Interviewer: The target is a DUF559 domain-containing protein from Mycobacteriales: MREATDEPFLALRHALRCLDHEGITVVCDSLLNISRRALAGEPVVEVLTPTEVEAAFDGAPAHIRRCLDRCDARADSGTETMIRLRLRSKRVKVEPQAAIPGVGRVDALVGDRLIIEADSVEHHLTEAGFRKDRRKDREAARQGLLHMRLTYQDVVYNWPETEAAIMSAIRDGHHRAPRRRNAV

The starting design is a 94-residue minibinder: ERERERAVRELVKEIRKEIEEYAEREGKKGFSLHIWLFASIDEDGTVTGVLFFNVNFDSDDDNESFVIFIIFRVSKDGEITIIYLAAKKYKKKR

The predicted pose of the binder on its target:
């Protein structure tokens, strides 16, 4: 009886051969995130344990196995993982799921002053999420933080322009380092 | 307007519709759905991606869950090819 228990594991092994390093990391993050949420008591089913995710890499080349080192179970979507990996590859500091006093939890704090939030397919469809985002925007502005909302399309289909905008925002934030009202 | 993006969105909608039809047929009270999507554009303009659905149905007697895992490609013209499809059903008593 080896059939049903193997399908998600075999899917991951297949993904190691079909996807680039970024895609492999997204798949692993999704599995690790679900395991984390299942452990926390959310109504989701653990698909593969972290040990099983690691075991799927048995026999893989070193450059594939290193994808495990880049995983982060805090990522709540593929777009969050993609943003993290892409910005860190440019040596940009990224804090995933950052808690900012007054603002709340954001998908990523990039550098010291740039908040990035990225829509998921499901998240984009709700009216309630839109209203909460506006309050978060206002508080970030009050604190002198830059806030950038990225659509799924911005990340997946239009990354060169999106990256340029992010890098420009980082430079602007650095250039506008908090005015301490040095009018002391 | 982007044929590739539209094709992926339609694939997600189609699978969700099938899940909804399954829930109705089986008399499920409701369900929760968690969708993960990855996609990247290859040098020739082909999109390679993954869809991962985690579906949890409520029932009077037990919890029933499905995992659907899809590796797909989308051509520049929006034609979808399913490379790999895996699905697993879980049941757990409360």
């Amino acid at each position: 009886m080896r059939e049903a228990t193997d399908e998600p594991f075999l899917a991951l092994r297949h993904a190691l051969r079909c996807l680039d390093h970024e895609g492999i990391t997204v798949v692993c993050d999704s599995l690790l995130n679900i395991s984390r949420r299942a452990l926390a008591g959310e109504p989701v089913v653990e698909v593969l344990t972290p040990t099983e995710v690691e075991a799927a890499f048995d026999g893989a080349p070193a450059h594939i196995r290193r994808c495990l080192d880049r995983c982060d179970a805090r990522a709540d979507s593929g777009t969050e993982t993609m943003i993290r990996l892409r910005l860190r590859s440019k040596r940009v500091k990224v804090e995933p799921q950052a808690a900012i006093p007054g603002v709340g939890r954001v998908d990523a704090l990039v550098g010291d002053r740039l908040i990035i939030e990225a829509d998921s397919v499901e998240h984009h469809l709700t009216e309630a999420g839109f209203r909460k985002d506006r309050r978060k925007d206002r508080e970030a502005a009050r604190q002198g933080l830059l806030h950038m909302r990225l659509t799924y399309q911005d990340v997946v289909y239009n990354w060169p322009e999106t990256e340029a905008a992010i890098m420009s925002a980082i430079r602007d934030g650095h250039h506008r380092a908090p005015r301490r009202r040095n009018a002391v | 307007e982007r044929e590739r993006e539209r094709a992926v969105r339609e694939l997600v909608k189609e699978i969700r519709k099938e899940i909804e039809e399954y829930a109705e047929r089986e008399g499920k009270k409701g369900f929760s759905l968690h969708i993960w999507l990855f996609a990247s554009i290859d040098e020739d303009g082909t999109v390679t991606g993954v869809l991962f659905f985690n579906v949890n149905f409520d029932s009077d007697d037990d919890n029933e869950s499905f995992v659907i895992f899809i590796i797909f490609r989308v051509s520049k013209d929006g034609e979808i090819t399913i490379i790999y499809l895996a699905a697993k059903k879980y049941k757990k008593k409360r």

How does it sit on the target?

Designer: It lays four strands against a largely helical surface. On its first strand, W36 lies among the target's D29, S30, N33 and A75 to G78, while L37 meets the target's V121 and Y152. The binder's V50, F52 and F69 cover nonpolar target residues including L19, V27 and I34, and its first helix reaches the target's Q153 and Y157. All structures and outcomes here are computed, with no experiment behind them.

Interviewer: True or false: A to R at binder position 86 strengthens binding.

Designer: False; predicted binding gets weaker. A86, on the fourth strand, only grazes the target's E7 and A11. Arginine rests against E7 and forms a salt bridge with it, which looks favorable, so the contacts don't explain the loss. The starting design remains the parent sequence, the best so far and the base for each edit.

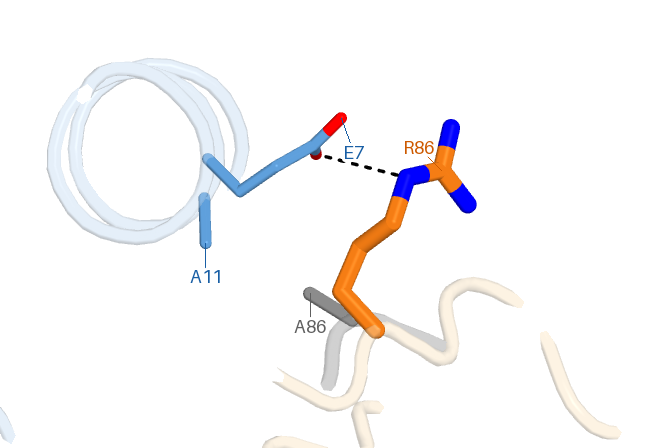
A to R at position 86 beside the target's E7 and A11, with the old side chain gray, the new one orange and target residues blue. Only one of the repeated predictions is pictured each time, with dashes for its possible hydrogen bonds; the discussion ignores those that don't recur across predictions.

Interviewer: Does E to R at position 5 strengthen the binder's hold?

Designer: No, modelled binding gets much weaker, and the edit is dropped. E5, in the first helix, lies against the target's Q153 and Y157 and hydrogen-bonds to Q153. Arginine keeps both neighbors but loses the bond. Reversing the charge in an already arginine-rich stretch of the binder may also contribute.

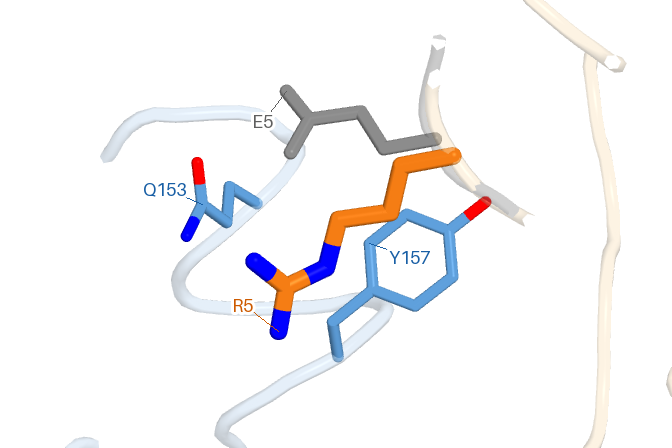
E to R at position 5, with the target's Q153 and Y157.

Interviewer: Is I to L at position 41 an improvement?

Designer: No, predicted binding is neither better nor worse, so the parent sequence stays. On the first strand, I41 touches the target's Y157, whereas leucine finds no lasting partner. The binder's E5 and I35 also lose packing against the target's Q153 and E122, respectively. These contacts seem to matter little.

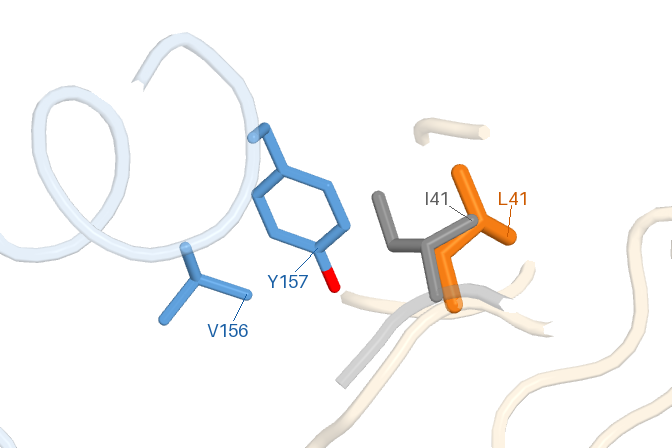
I to L at position 41, with the target's V156 and Y157.

Interviewer: True or false: combining L to A at position 37, T to N at position 48 and V to E at position 50 strengthens binding.

Designer: False; the prediction is far worse, and none is kept. The variant has no reliable placement on the target, so its contacts are unknown. In the parent sequence, L37 meets the target's V121 and Y152, while on the second strand T48 skims the target's C18 and L19, and V50 covers its L19 and V27. Shrinking one hydrophobic side chain and charging another plausibly undermines both patches, but no single edit can be blamed.

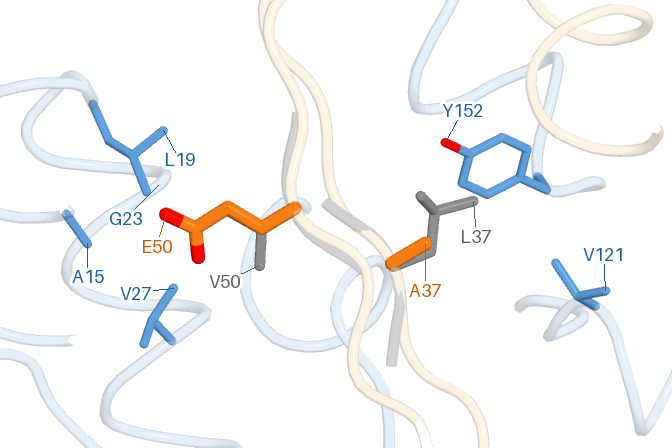
L to A at position 37 and V to E at position 50, overlaid on the parent sequence's pose, with the target's L19, V27, V121 and Y152.

Interviewer: Does R to E at position 9 strengthen the hold on the target?

Designer: Yes, it strengthens predicted binding and enters the parent sequence. R9, in the first helix, has no consistent target contact. Glutamate hydrogen-bonds to the target's H124, Y152 and Q153 and leans on Y152, while the binder's I35 gains contact with the target's V121. A carboxylate probably suits this cluster because all three partners can donate hydrogen bonds.

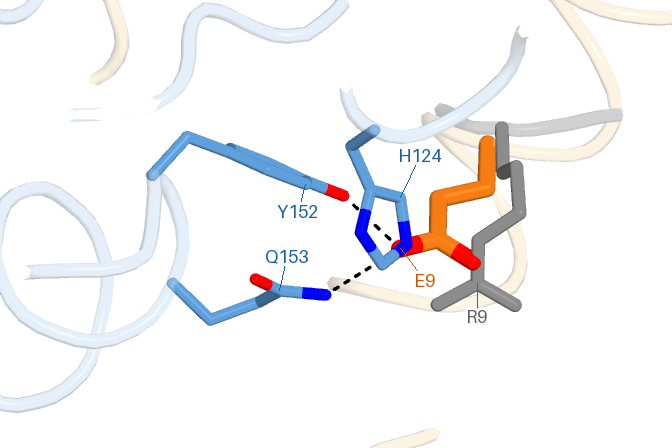
R to E at position 9, with the target's H124, Y152 and Q153.

Interviewer: Does the variant with Y to P at position 84 represent an improvement?

Designer: No, a predicted regression, so tyrosine stays. On the fourth strand, Y84 hydrogen-bonds to the target's D6 and lies against its D6, A11 and H14. Proline keeps none of this, and the binder's A86 and E5 lose interactions too. Lacking a backbone amide hydrogen, proline may also disturb the strand.

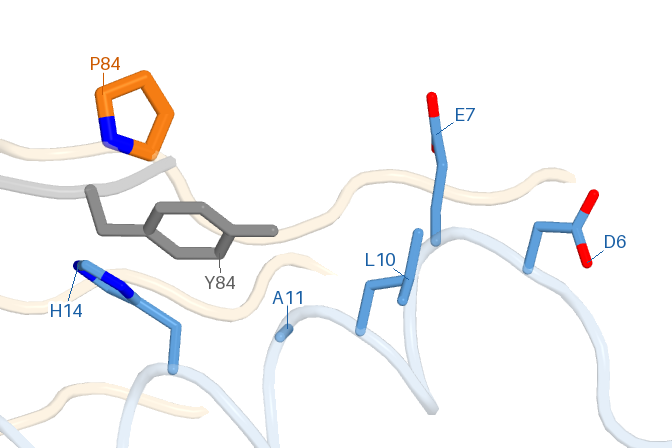
Y to P at position 84, with the target's D6, A11 and H14.

Interviewer: True or false: V to I at position 50 strengthens binding.

Designer: False; computed binding weakens, and valine is retained. Both side chains touch the target's L19 and V27, so the contacts leave the result unexplained. Perhaps the space is too snug for an extra carbon.

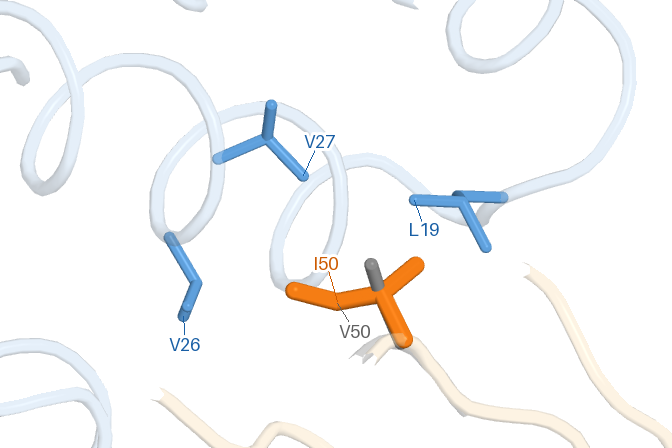
V to I at position 50, with the target's L19, V26 and V27.

Interviewer: Does N to V at position 56 tighten the binder's hold?

Designer: No, predicted binding stays roughly where it was, and the parent sequence is unchanged. N56, on the second strand, hydrogen-bonds to the backbone of the target's P43 and touches its V44. Valine makes nonpolar contact with both instead. Elsewhere the binder's S32 and F52 gain contacts, while E5 loses its bond to the target's Q153. The gains and losses may cancel.

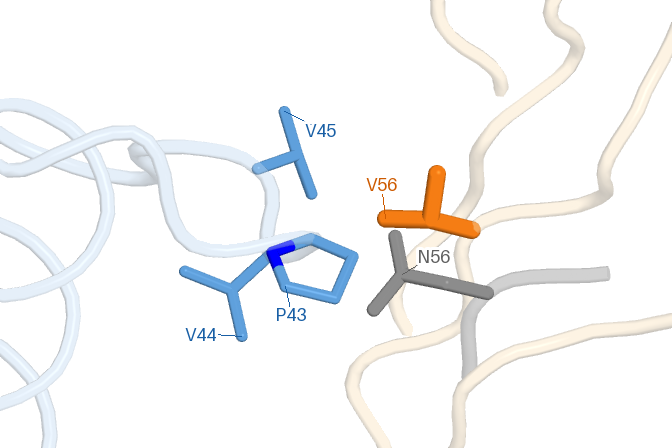
N to V at position 56, with the target's P43, V44 and V45.

Interviewer: Take E to D at position 5, N to S at position 54 and I to K at position 71 together. Is that an improvement?

Designer: No, a large predicted regression, and all are discarded. The shorter D5 keeps the target's Y157 but loses Q153. On the second strand, N54 rests on the target's I34, which serine hardly reaches. On the third, I71 covers the target's H14, A15 and C18, while lysine retains only C18. Thinner contact in several places probably adds up, though this step can't separate the edits.

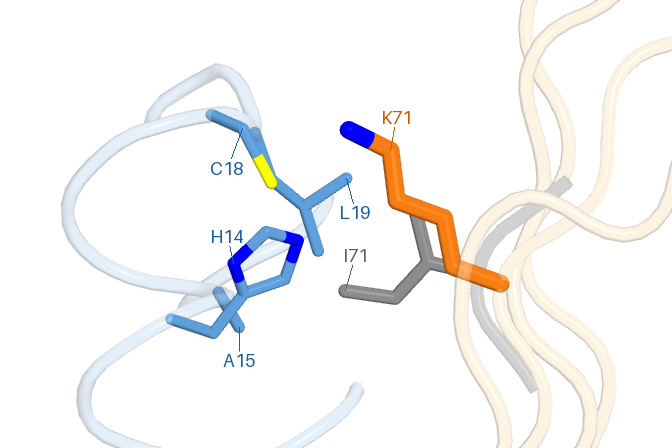
I to K at position 71, with the target's H14, A15, C18 and L19.

Interviewer: True or false: F to Y at position 38 strengthens binding.

Designer: True, modelled binding improves, and Y38 joins the parent sequence. On the first strand, F38 sits against the target's E22, G23, V26 and M82. Tyrosine preserves that fit and adds hydrogen bonds to the target's D20 and E22, so its hydroxyl likely suits the acidic rim of this patch. Elsewhere, the backbone of the binder's A87 gains a bond to the target's E7, while the binder's E5 and Y84 lose their bonds to Q153 and D6.

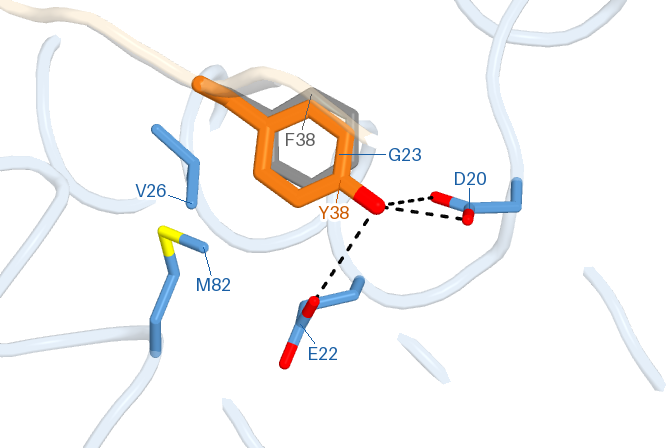
F to Y at position 38, with the target's D20, E22, G23, V26 and M82.

Interviewer: Do E to D at position 9, W to Y at position 36 and I to V at position 83 together strengthen the hold?

Designer: No, binding is predicted to weaken, so none carries forward. D9 still touches the target's L125 but loses the bonds to H124, Y152 and Q153, presumably for lack of reach. Y36 hydrogen-bonds to the target's N33 but gives up most of tryptophan's contact with the target's A75 to G78. On the fourth strand, I83 brushes the target's H14 and C18, and valine only C18. The first two edits look more costly, but neither is isolated here.

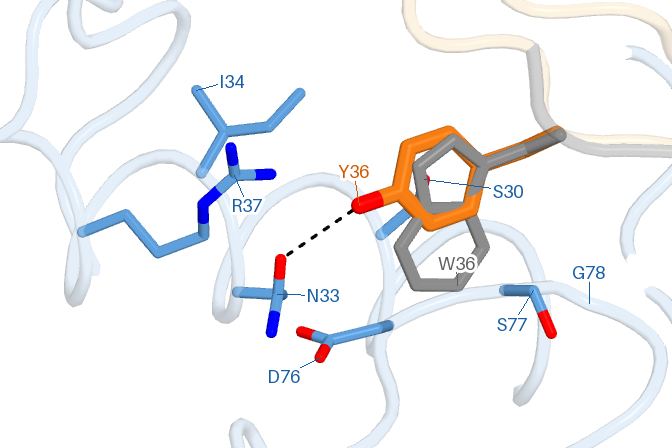
W to Y at position 36, with the target's S30, N33, I34 and S77.

Interviewer: Is the variant with H to D at position 34, I to T at position 83 and A to K at position 87 an improvement?

Designer: Yes, a predicted improvement, and all three enter the parent sequence. On the first strand, H34 hydrogen-bonds to the target's R37; aspartate makes that a salt bridge, although it sits near the like charge of the target's E122. T83 loses isoleucine's faint contacts, and K87 keeps alanine's backbone bond to the target's E7. The binder's Y90 and K92 gain contact with the target's V47 and V45, while its I71 loses the target's H14 and its K88 loses a salt bridge to D6. Pairing with R37 is a plausible cause, but the credit belongs to the set.

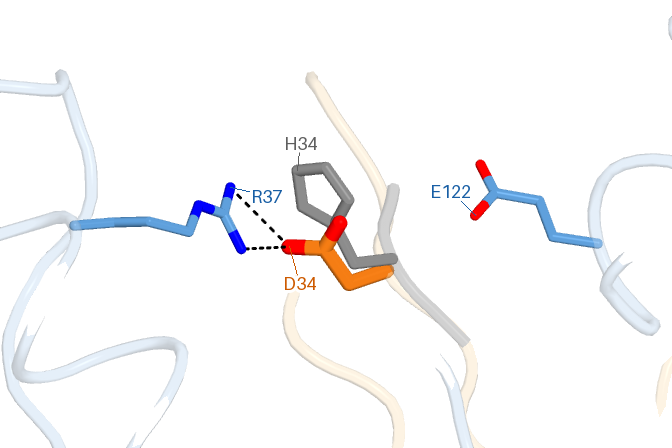
H to D at position 34, with the target's R37 and E122.

Interviewer: True or false: W to Y at position 36, on its own, strengthens binding.

Designer: False; expected binding is weaker, and tryptophan stays. Tyrosine touches the target's S30, I34 and S77 and hydrogen-bonds to its N33 and R37, but leaves D29, A75, D76 and G78 behind. The binder's N56 and Y90 also lose interactions with the target's V45 and V47. Tryptophan's broad double ring appears to be worth more here than added hydrogen bonds.

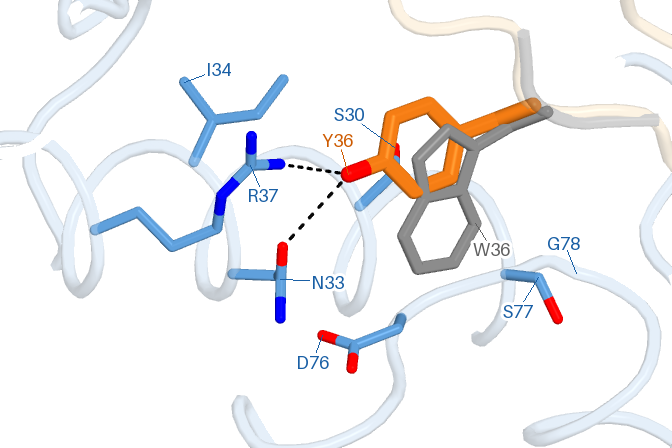
W to Y at position 36, with the target's N33, R37, D76, S77 and G78.

Interviewer: Does E to D at position 14 strengthen the binder's grip?

Designer: No, computed binding is about the same, and the parent sequence stands. Neither side chain at this first-helix position makes sustained contact with the target, and the charge is conserved, which probably explains the indifference.

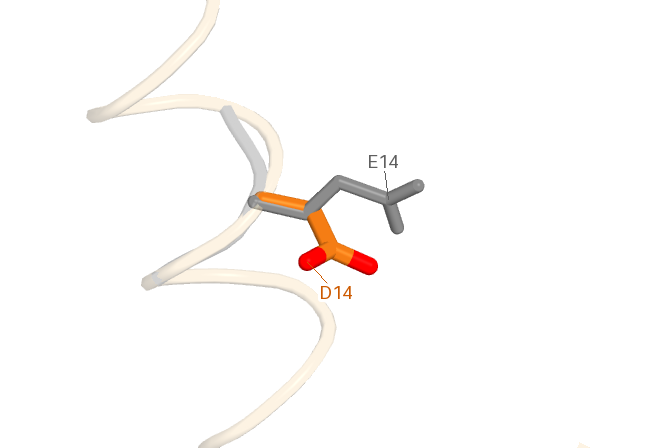
E to D at position 14, with no target residue near enough to draw.

Interviewer: Does combining E to D at position 5, N to L at position 54 and S to N at position 65 represent an improvement?

Designer: No, a regression in predicted binding, and the edits are set aside. Before and after, position 5 touches the target's Y157, position 54 its I34, and position 65, on the third strand, its V45. With the partners unchanged, the contacts reveal neither the cause nor the edit responsible.

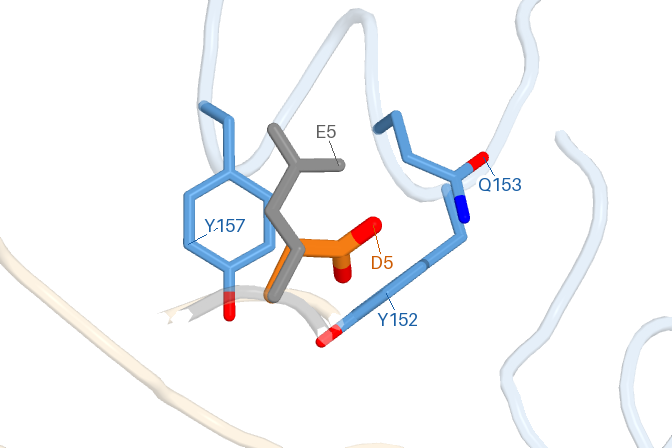
E to D at position 5, with the target's Y152, Q153 and Y157.

Interviewer: Which design comes out best overall?

Designer: The current parent sequence: ERERERAVEELVKEIRKEIEEYAEREGKKGFSLDIWLYASIDEDGTVTGVLFFNVNFDSDDDNESFVIFIIFRVSKDGEITITYLAKKKYKKKR

It carries R to E at position 9, H to D at position 34, F to Y at position 38, I to T at position 83 and A to K at position 87. Its predicted binding is far better than the starting design's, and its interface is modelled with confidence.

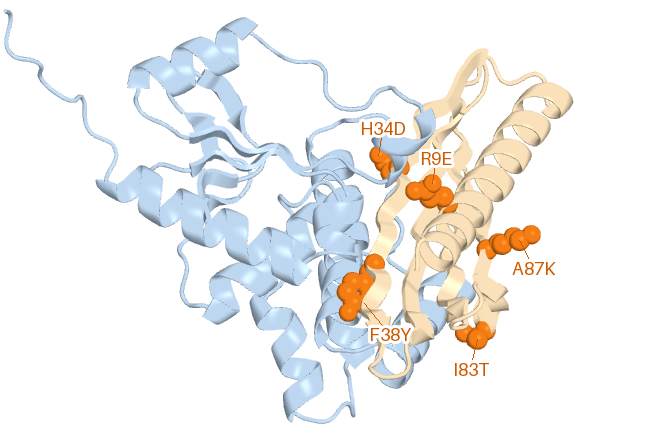
The whole final complex, with the target pale blue, the binder pale orange and side chains that differ from the start as orange spheres.

Interviewer: What does this target want from a binder?

Designer: The predictions favor a hydrophobic sheet face with well-placed polar groups around it. On the binder, that means tryptophan at position 36 for broad coverage, valine at 50 against the target's L19 and V27, and tyrosine at 84 against its A11 and H14. Nonpolar side chains at 37 and 71 probably matter too, though that evidence comes from combined edits.

Among polar contacts, they favor glutamate at binder position 9 for the target's H124, Y152 and Q153, tyrosine at 38 for its D20 and E22, and, less certainly, aspartate at 34 for its R37. Glutamate is also the safest choice at position 5, even though its hydrogen bond appears dispensable.

They disfavor arginine at 5 or 86, proline at 84, tyrosine's smaller ring at 36 and extra bulk at 50. Shortening the glutamates at 5 and 9, or putting charge at 50 or 71, also looks risky. A new hydrogen bond seems to help most when the existing packing survives.